Changes to an antibody Fv against a bacterial helix-turn-helix protein

The target is a bacterial helix-turn-helix domain-containing protein: MTNSDDKGSDKPFLNTVEAAAWLRLTKNTLEKMRVNGRGPAYRKHGRYVRYHIEDLIEYSQANKRRSTSDAD

The starting Fv, with residues numbered sequentially along each chain, is: VH: EVQLVESGGGLVQPGGSLRLSCVASGLTFDNALVSWVRQAPGKGLEWVSAIIDYEDTTYYSDSVKGRFTISRDSSMNTLYLQMDSLRVEDTAVYFCARGLDDDGISGLVFLASMDYWGQGTLVTVSS VL: QSVVTQPPSVSAAPGQKVTISCSGGSFDLGRSVISWYQQLPGTAPKLLIYDNNKRPSGIPDRFSGSKSGTSATLDITGLQTGDEADYYCGTWDLYYLRTVFGGGTKLTVL

Modelled complex:
Amino acid sequence: MTNSDDKGSDKPFLNTVEAAAWLRLTKNTLEKMRVNGRGPAYRKHGRYVRYHIEDLIEYSQANKRRSTSDAD
Amino acid sequence: EVQLVESGGGLVQPGGSLRLSCVASGLTFDNALVSWVRQAPGKGLEWVSAIIDYEDTTYYSDSVKGRFTISRDSSMNTLYLQMDSLRVEDTAVYFCARGLDDDGISGLVFLASMDYWGQGTLVTVSS
Amino acid sequence: QSVVTQPPSVSAAPGQKVTISCSGGSFDLGRSVISWYQQLPGTAPKLLIYDNNKRPSGIPDRFSGSKSGTSATLDITGLQTGDEADYYCGTWDLYYLRTVFGGGTKLTVL
Repeated sequence: MTNSDDKGSDKPFLNTVEAAAWLRLTKNTLEKMRVNGRGPAYRKHGRYVRYHIEDLIEYSQANKRRSTSDAD
Repeated sequence: EVQLVESGGGLVQPGGSLRLSCVASGLTFDNALVSWVRQAPGKGLEWVSAIIDYEDTTYYSDSVKGRFTISRDSSMNTLYLQMDSLRVEDTAVYFCARGLDDDGISGLVFLASMDYWGQGTLVTVSS
Repeated sequence: QSVVTQPPSVSAAPGQKVTISCSGGSFDLGRSVISWYQQLPGTAPKLLIYDNNKRPSGIPDRFSGSKSGTSATLDITGLQTGDEADYYCGTWDLYYLRTVFGGGTKLTVL
């Protein structure tokens, strides 16, 4: 079930640049993660990719326990 | 030679409207955050609005949200600011600014940096 | 109404060094990066420093930036009368998704 209007959250969706900024990554790194099936969960609005802040937080928590090398 | 040239400023009464334009030459707006920044006489820089067209994303300061609309025309390499319901406190020189190219830099650097600036266009709102 | 604070003015003699500070108070500069802009009298701002400490092409190395914790500084050495200008720090607010400028610092070269 894809739902870009998650009723449990009022937080804004982020574009790829904003999400990369939040994660301390380049936009290109985050795009590569998406292509490779890694990284935070995302949603599509037509051809645009959107990230929810809660999914970025969840990714950061899981990634914090494994490695910090993804900053490249 | 890179140039950003603003136009469309002038004298307008409170409640009036103006449309500012910024034409770029020597580079395009396509891969950058593009912004309007204003400066009231004798005051500091105040960010107004920005757009990342290829992300379908616009940004507005709280002071202009709902009254100003930022947009682009990529075929004309032009940035616009439609200003409606103008107030005396909107009196300022309005600068067009283009960020760094999205070329392997971090998202923070891309969003935080204004590389090229125009010379500004004066908007005076006075009764 | 800037949440990013700069001293309103600084001054020094030609050939001297000045340091201009930029601090966030409650705004967390530690999670963002800082740019510095020079605005000569009657002109548009010009980018001096980006990504805390990087210089665009054409900016001499007597301009340098640094960031430590929640504070950033712009250092200008070998001051020249042509350095008289207003200097602004700028950043991106990750939480409110907007650009924030400091209030500006007027540099006078005596």

All structures and outcomes here are computed predictions, and none has been tested by experiment.

The first step combines heavy S106D/light L97K, and predicted affinity rises. Heavy S106 only grazes target L25 and T26, whereas the aspartate rests against target R24 and L25 and forms a salt bridge with the arginine. Light L97 lies against target L14 and E18. The lysine keeps the E18 contact, pairs with its charge and hydrogen-bonds to the backbone of target D10 and F13. The pose shifts, bringing light Y95 and Y96 against target K11 and giving heavy Y54 a hydrogen bond to target T16, while the backbone of light G30 and R31 releases target R24. Matching charges probably explains the gain, though neither change can be credited alone. This becomes the working design.

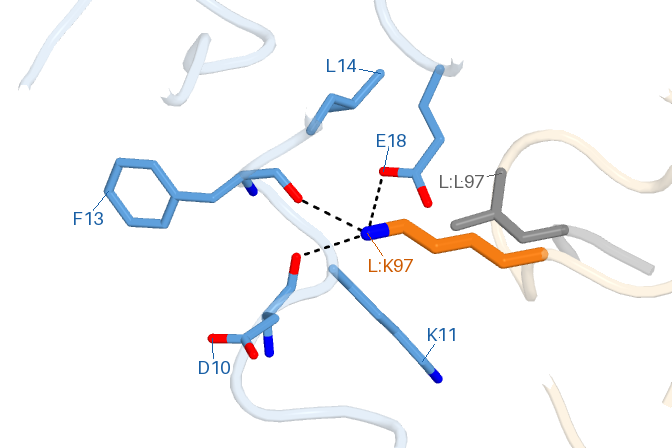
Light L97K beside target D10, F13, L14 and E18, with the old side chain in gray, the new one in orange and target residues in blue. Only one of the repeated predictions is pictured each time, with dashes for its possible hydrogen bonds; the text follows the consensus of the predictions, so the two can differ.

Heavy G104D/L111Y is predicted to weaken binding greatly. In the working design, heavy G104 brushes target T26 and heavy L111 sits against target V17. The variant cannot be placed reliably, so its contacts offer no explanation. The tyrosine may be too large, or the loop may need the flexibility of glycine. Neither change is kept.

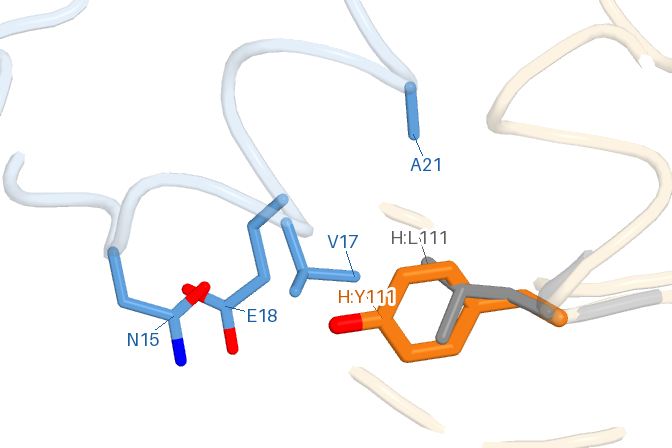
Heavy L111Y, overlaid on the working design's pose, near target N15, V17, E18 and A21.

With light V33Y, predicted affinity falls sharply. This CDR-L1 valine is only just within reach of target R24, and with tyrosine the binding arrangement becomes uncertain. A bulky ring might disturb the neighboring loops, but the contacts do not establish a cause. Valine stays.

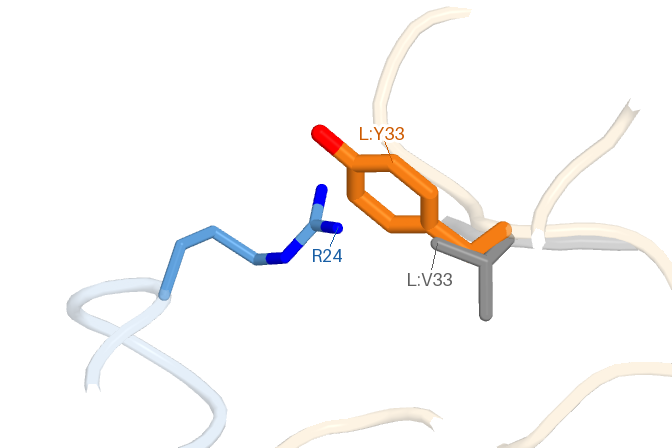
Light V33Y, overlaid on the working design's pose, near target R24.

The predicted effect of heavy L108H is strongly negative. The CDR-H3 leucine lies against target A21 and R24. Histidine still touches A21 and hydrogen-bonds to its backbone, but the R24 contact is lost and the pose moves. The site seems to prefer a nonpolar surface, for which a new hydrogen bond is a poor exchange. Leucine is retained.

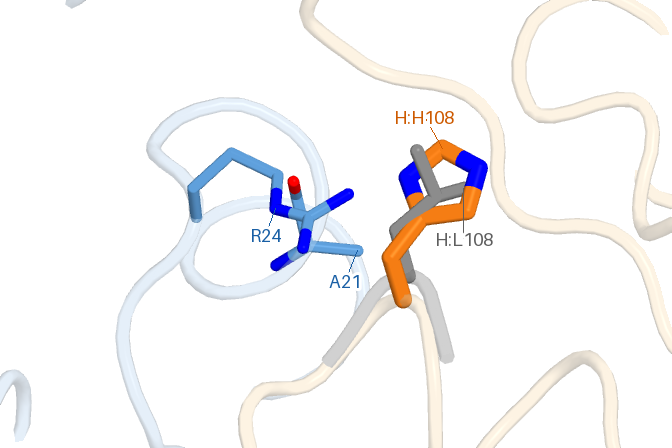
Heavy L108H with target A21 and R24.

Heavy D106K is expected to hurt considerably. The aspartate pairs with target R24, while the lysine finds no lasting partner, plausibly because the arginine repels it. As the pose shifts, heavy L108 leaves target R24 for V17 and E18, and heavy G107 loses its backbone hydrogen bond to target L25. Reversing one charge thus unsettles the adjoining stretch of CDR-H3, and the working design keeps its aspartate.

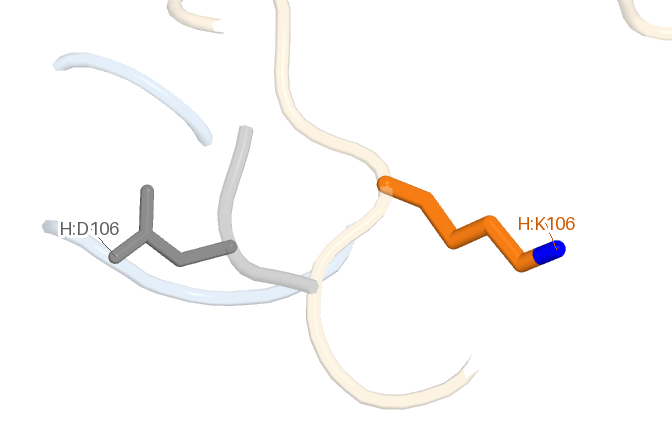
Heavy D106K, with the earlier binder overlaid on the new pose and no target residue near enough to be drawn.

Next comes heavy G107A, and predicted affinity increases. The glycine holds target L25 through a backbone-to-backbone hydrogen bond. Alanine preserves that bond and sets its methyl group against A20 and A21 in a target helix, probably filling a small nonpolar gap. Elsewhere, heavy D56 gains contact with target Y48, heavy I52 and Y54 draw back from target V17, and heavy E55 loses its salt bridge to target R50. The alanine is carried forward.

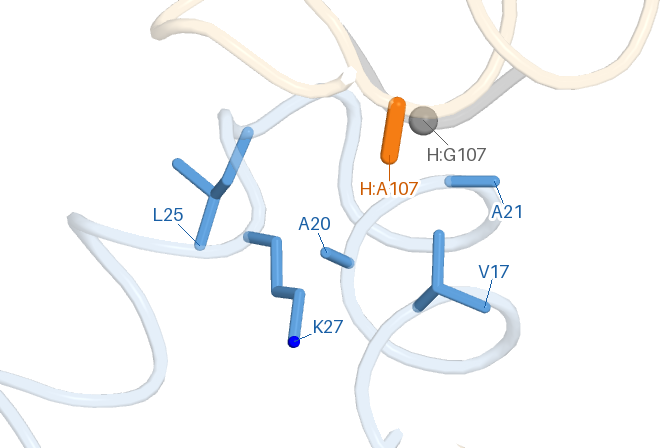
Heavy G107A among target V17, A20, A21, L25 and K27.

Heavy I52M/light Y95W is predicted to strengthen binding. In CDR-H2, the isoleucine hardly reaches target V17, but the longer, more flexible methionine settles against it. In CDR-L3, the tyrosine's marginal contact with target K11 gives way to tryptophan resting on target I53. Heavy Y54 also gains contact with target N15 and V17, and heavy E55 recovers its salt bridge, although heavy D56 leaves target Y48. Both changes add nonpolar contact, so either could be responsible. Both enter the working design.

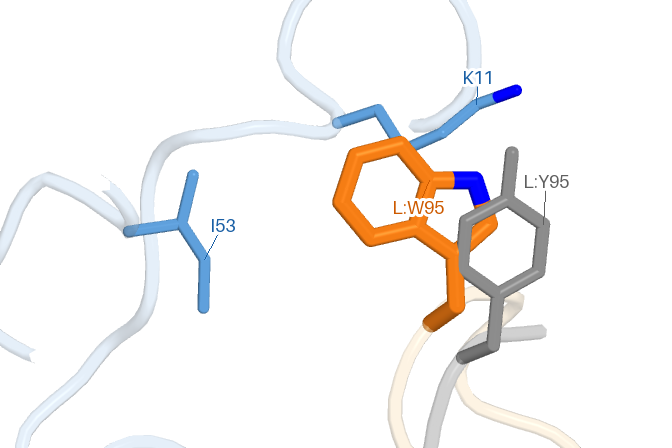
Light Y95W with target K11 and I53.

For heavy D106T/light Y96W, predicted affinity decreases. The threonine touches target R24 and L25 but cannot replace the aspartate's salt bridge. Light Y96 leans on target K11, whereas the tryptophan makes no consistent contact. The salt bridge between heavy D102 and target K27 also disappears. Any of these losses could contribute, and the pair is dropped.

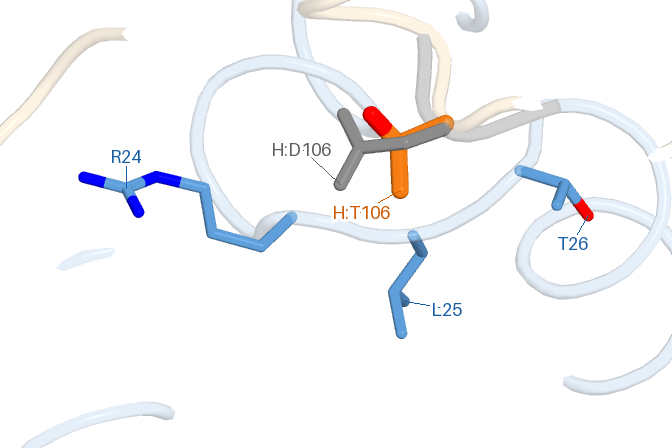
Heavy D106T beside target R24, L25 and T26.

Heavy L108F leaves predicted affinity about the same. Phenylalanine meets target A21 and R24 just as leucine does. Set beside the histidine result, this suggests that a ring is acceptable here provided it is nonpolar. With nothing gained, leucine stays.

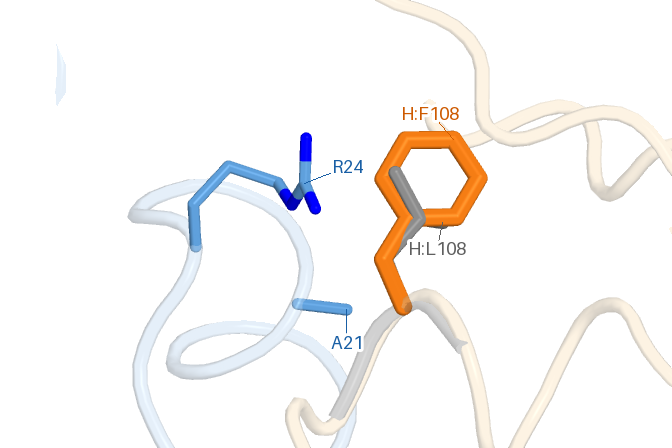
Heavy L108F with target A21 and R24.

The predicted effect of heavy Y54H is roughly neutral. The CDR-H2 tyrosine touches target N15, T16, V17 and K27 and hydrogen-bonds to T16. Histidine retains only the N15 and V17 contacts, which suggests that the others add little. The working design is unchanged.

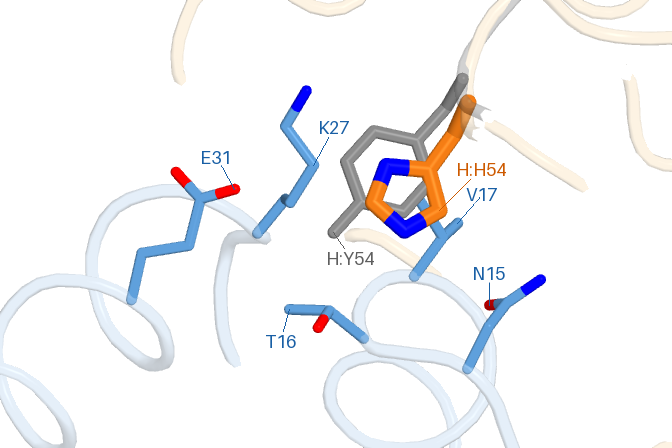
Heavy Y54H near target N15, T16, V17 and K27.

Heavy Y54D/light R31Y is expected to hurt. The aspartate stays beside target V17 and forms a salt bridge with target K27, but gives up the tyrosine's contacts with N15 and T16. Light position 31 remains peripheral, skimming target W22 as arginine and target R24 as tyrosine. Placing a charge against the nonpolar V17 may cost more than the salt bridge returns, though the light-chain change could also matter. Both are set aside.

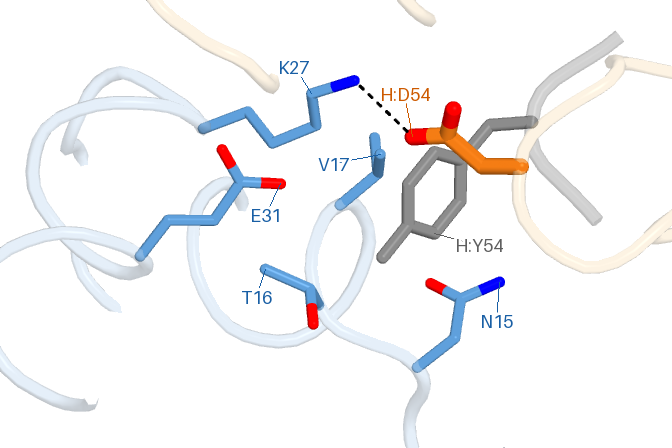
Heavy Y54D near target N15, T16, V17 and K27.

Heavy D106S/light W95Y restores two starting residues, and predicted affinity falls steeply. Serine loses the salt bridge to target R24 and only brushes L25 and T26, and heavy L108 also parts from R24. Tyrosine gives up target I53 without finding a stable alternative. The result supports keeping both aspartate and tryptophan, without showing how the loss divides between them.

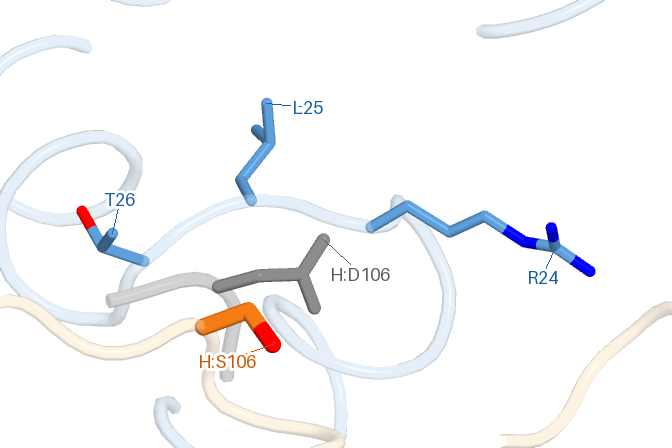
Heavy D106S beside target R24, L25 and T26.

With heavy M52V/light V33E, the predicted effect is strongly negative. Heavy M52 rests on target V17 and light V33 lies at the edge of target R24, but the variant has no dependable pose for comparison. Valine may be too short to reach V17. Alternatively, light position 33 may tolerate change poorly, as the earlier tyrosine suggests. Neither change is adopted.

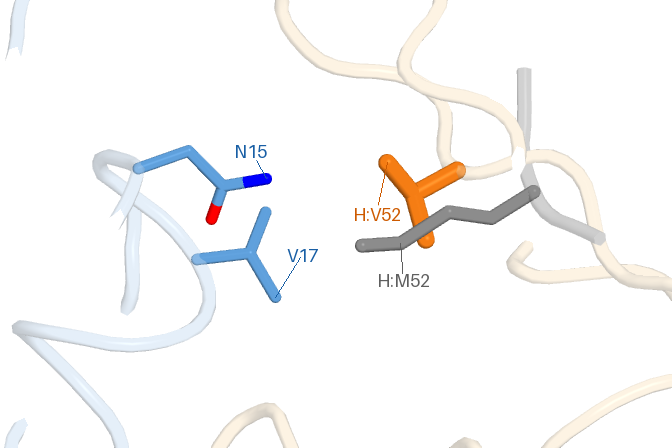
Heavy M52V with target N15 and V17.

After heavy Y54I, predicted affinity is essentially unchanged. Isoleucine keeps the tyrosine's contacts with target V17 and K27 and loses those with N15 and T16. Heavy E55 takes up hydrogen bonding to target T16, while light W95 slips off target I53. Tyrosine, histidine and isoleucine fare alike, so a fairly large, uncharged side chain beside V17 may be enough. Tyrosine remains.

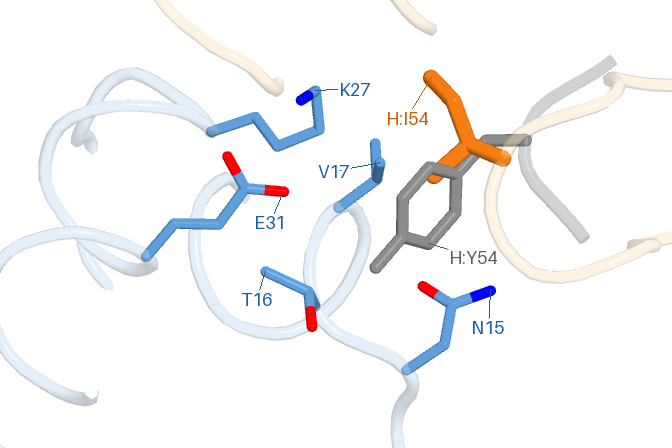
Heavy Y54I near target N15, T16, V17 and K27.

Heavy A107L/light W95Y is predicted to weaken binding severely. Leucine reaches beyond the alanine's partners, target A20 and A21, to V17, T26 and K27, but the backbone hydrogen bond to target L25 is lost. Heavy L108 comes away from target A21, and heavy F110 and L111 from target V17, as though the larger side chain wedges CDR-H3 off the helix. The tyrosine trades target I53 for a faint contact with K11 and may share the blame. The pair is rejected.

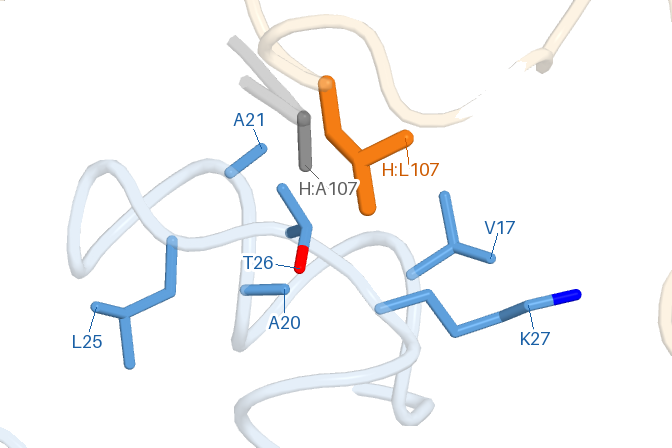
Heavy A107L among target V17, A20, A21, L25, T26 and K27.

The best design carries heavy I52M/S106D/G107A and light Y95W/L97K. Its interface is modelled with confidence, and its predicted affinity is far above that of the starting Fv. Its sequence is: VH: EVQLVESGGGLVQPGGSLRLSCVASGLTFDNALVSWVRQAPGKGLEWVSAIMDYEDTTYYSDSVKGRFTISRDSSMNTLYLQMDSLRVEDTAVYFCARGLDDDGIDALVFLASMDYWGQGTLVTVSS VL: QSVVTQPPSVSAAPGQKVTISCSGGSFDLGRSVISWYQQLPGTAPKLLIYDNNKRPSGIPDRFSGSKSGTSATLDITGLQTGDEADYYCGTWDLWYKRTVFGGGTKLTVL

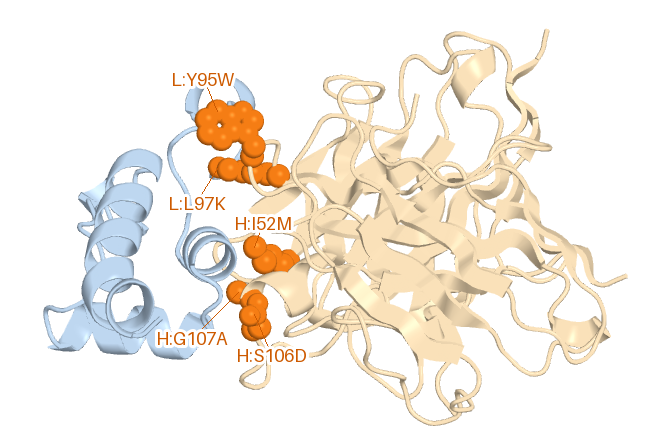
The whole final complex, with the target in pale blue, the binder in pale orange and side chains that differ from the start as orange spheres.

Against this target, the predictions favor nonpolar cover over the helix bearing V17, A20 and A21. Heavy M52, F110 and L111 gather around target V17, and leucine or phenylalanine suits heavy position 108. Heavy position 107 does best with alanine, which touches the helix while preserving the backbone bond to target L25. Light L94 and W95 extend the cover to target W22 and I53, and heavy position 54 accepts tyrosine, histidine or isoleucine.

Around this center, the predictions favor complementary charges: heavy D106 for target R24, light K97 for target E18, heavy D102 for target K27 and heavy E55 for target R50. They argue against lysine at heavy 106, histidine at heavy 108 and tyrosine at light 33. On the less certain evidence of paired changes, they also discourage a neutral residue at heavy 106, a bulky one at heavy 107 and an acidic one at heavy 54.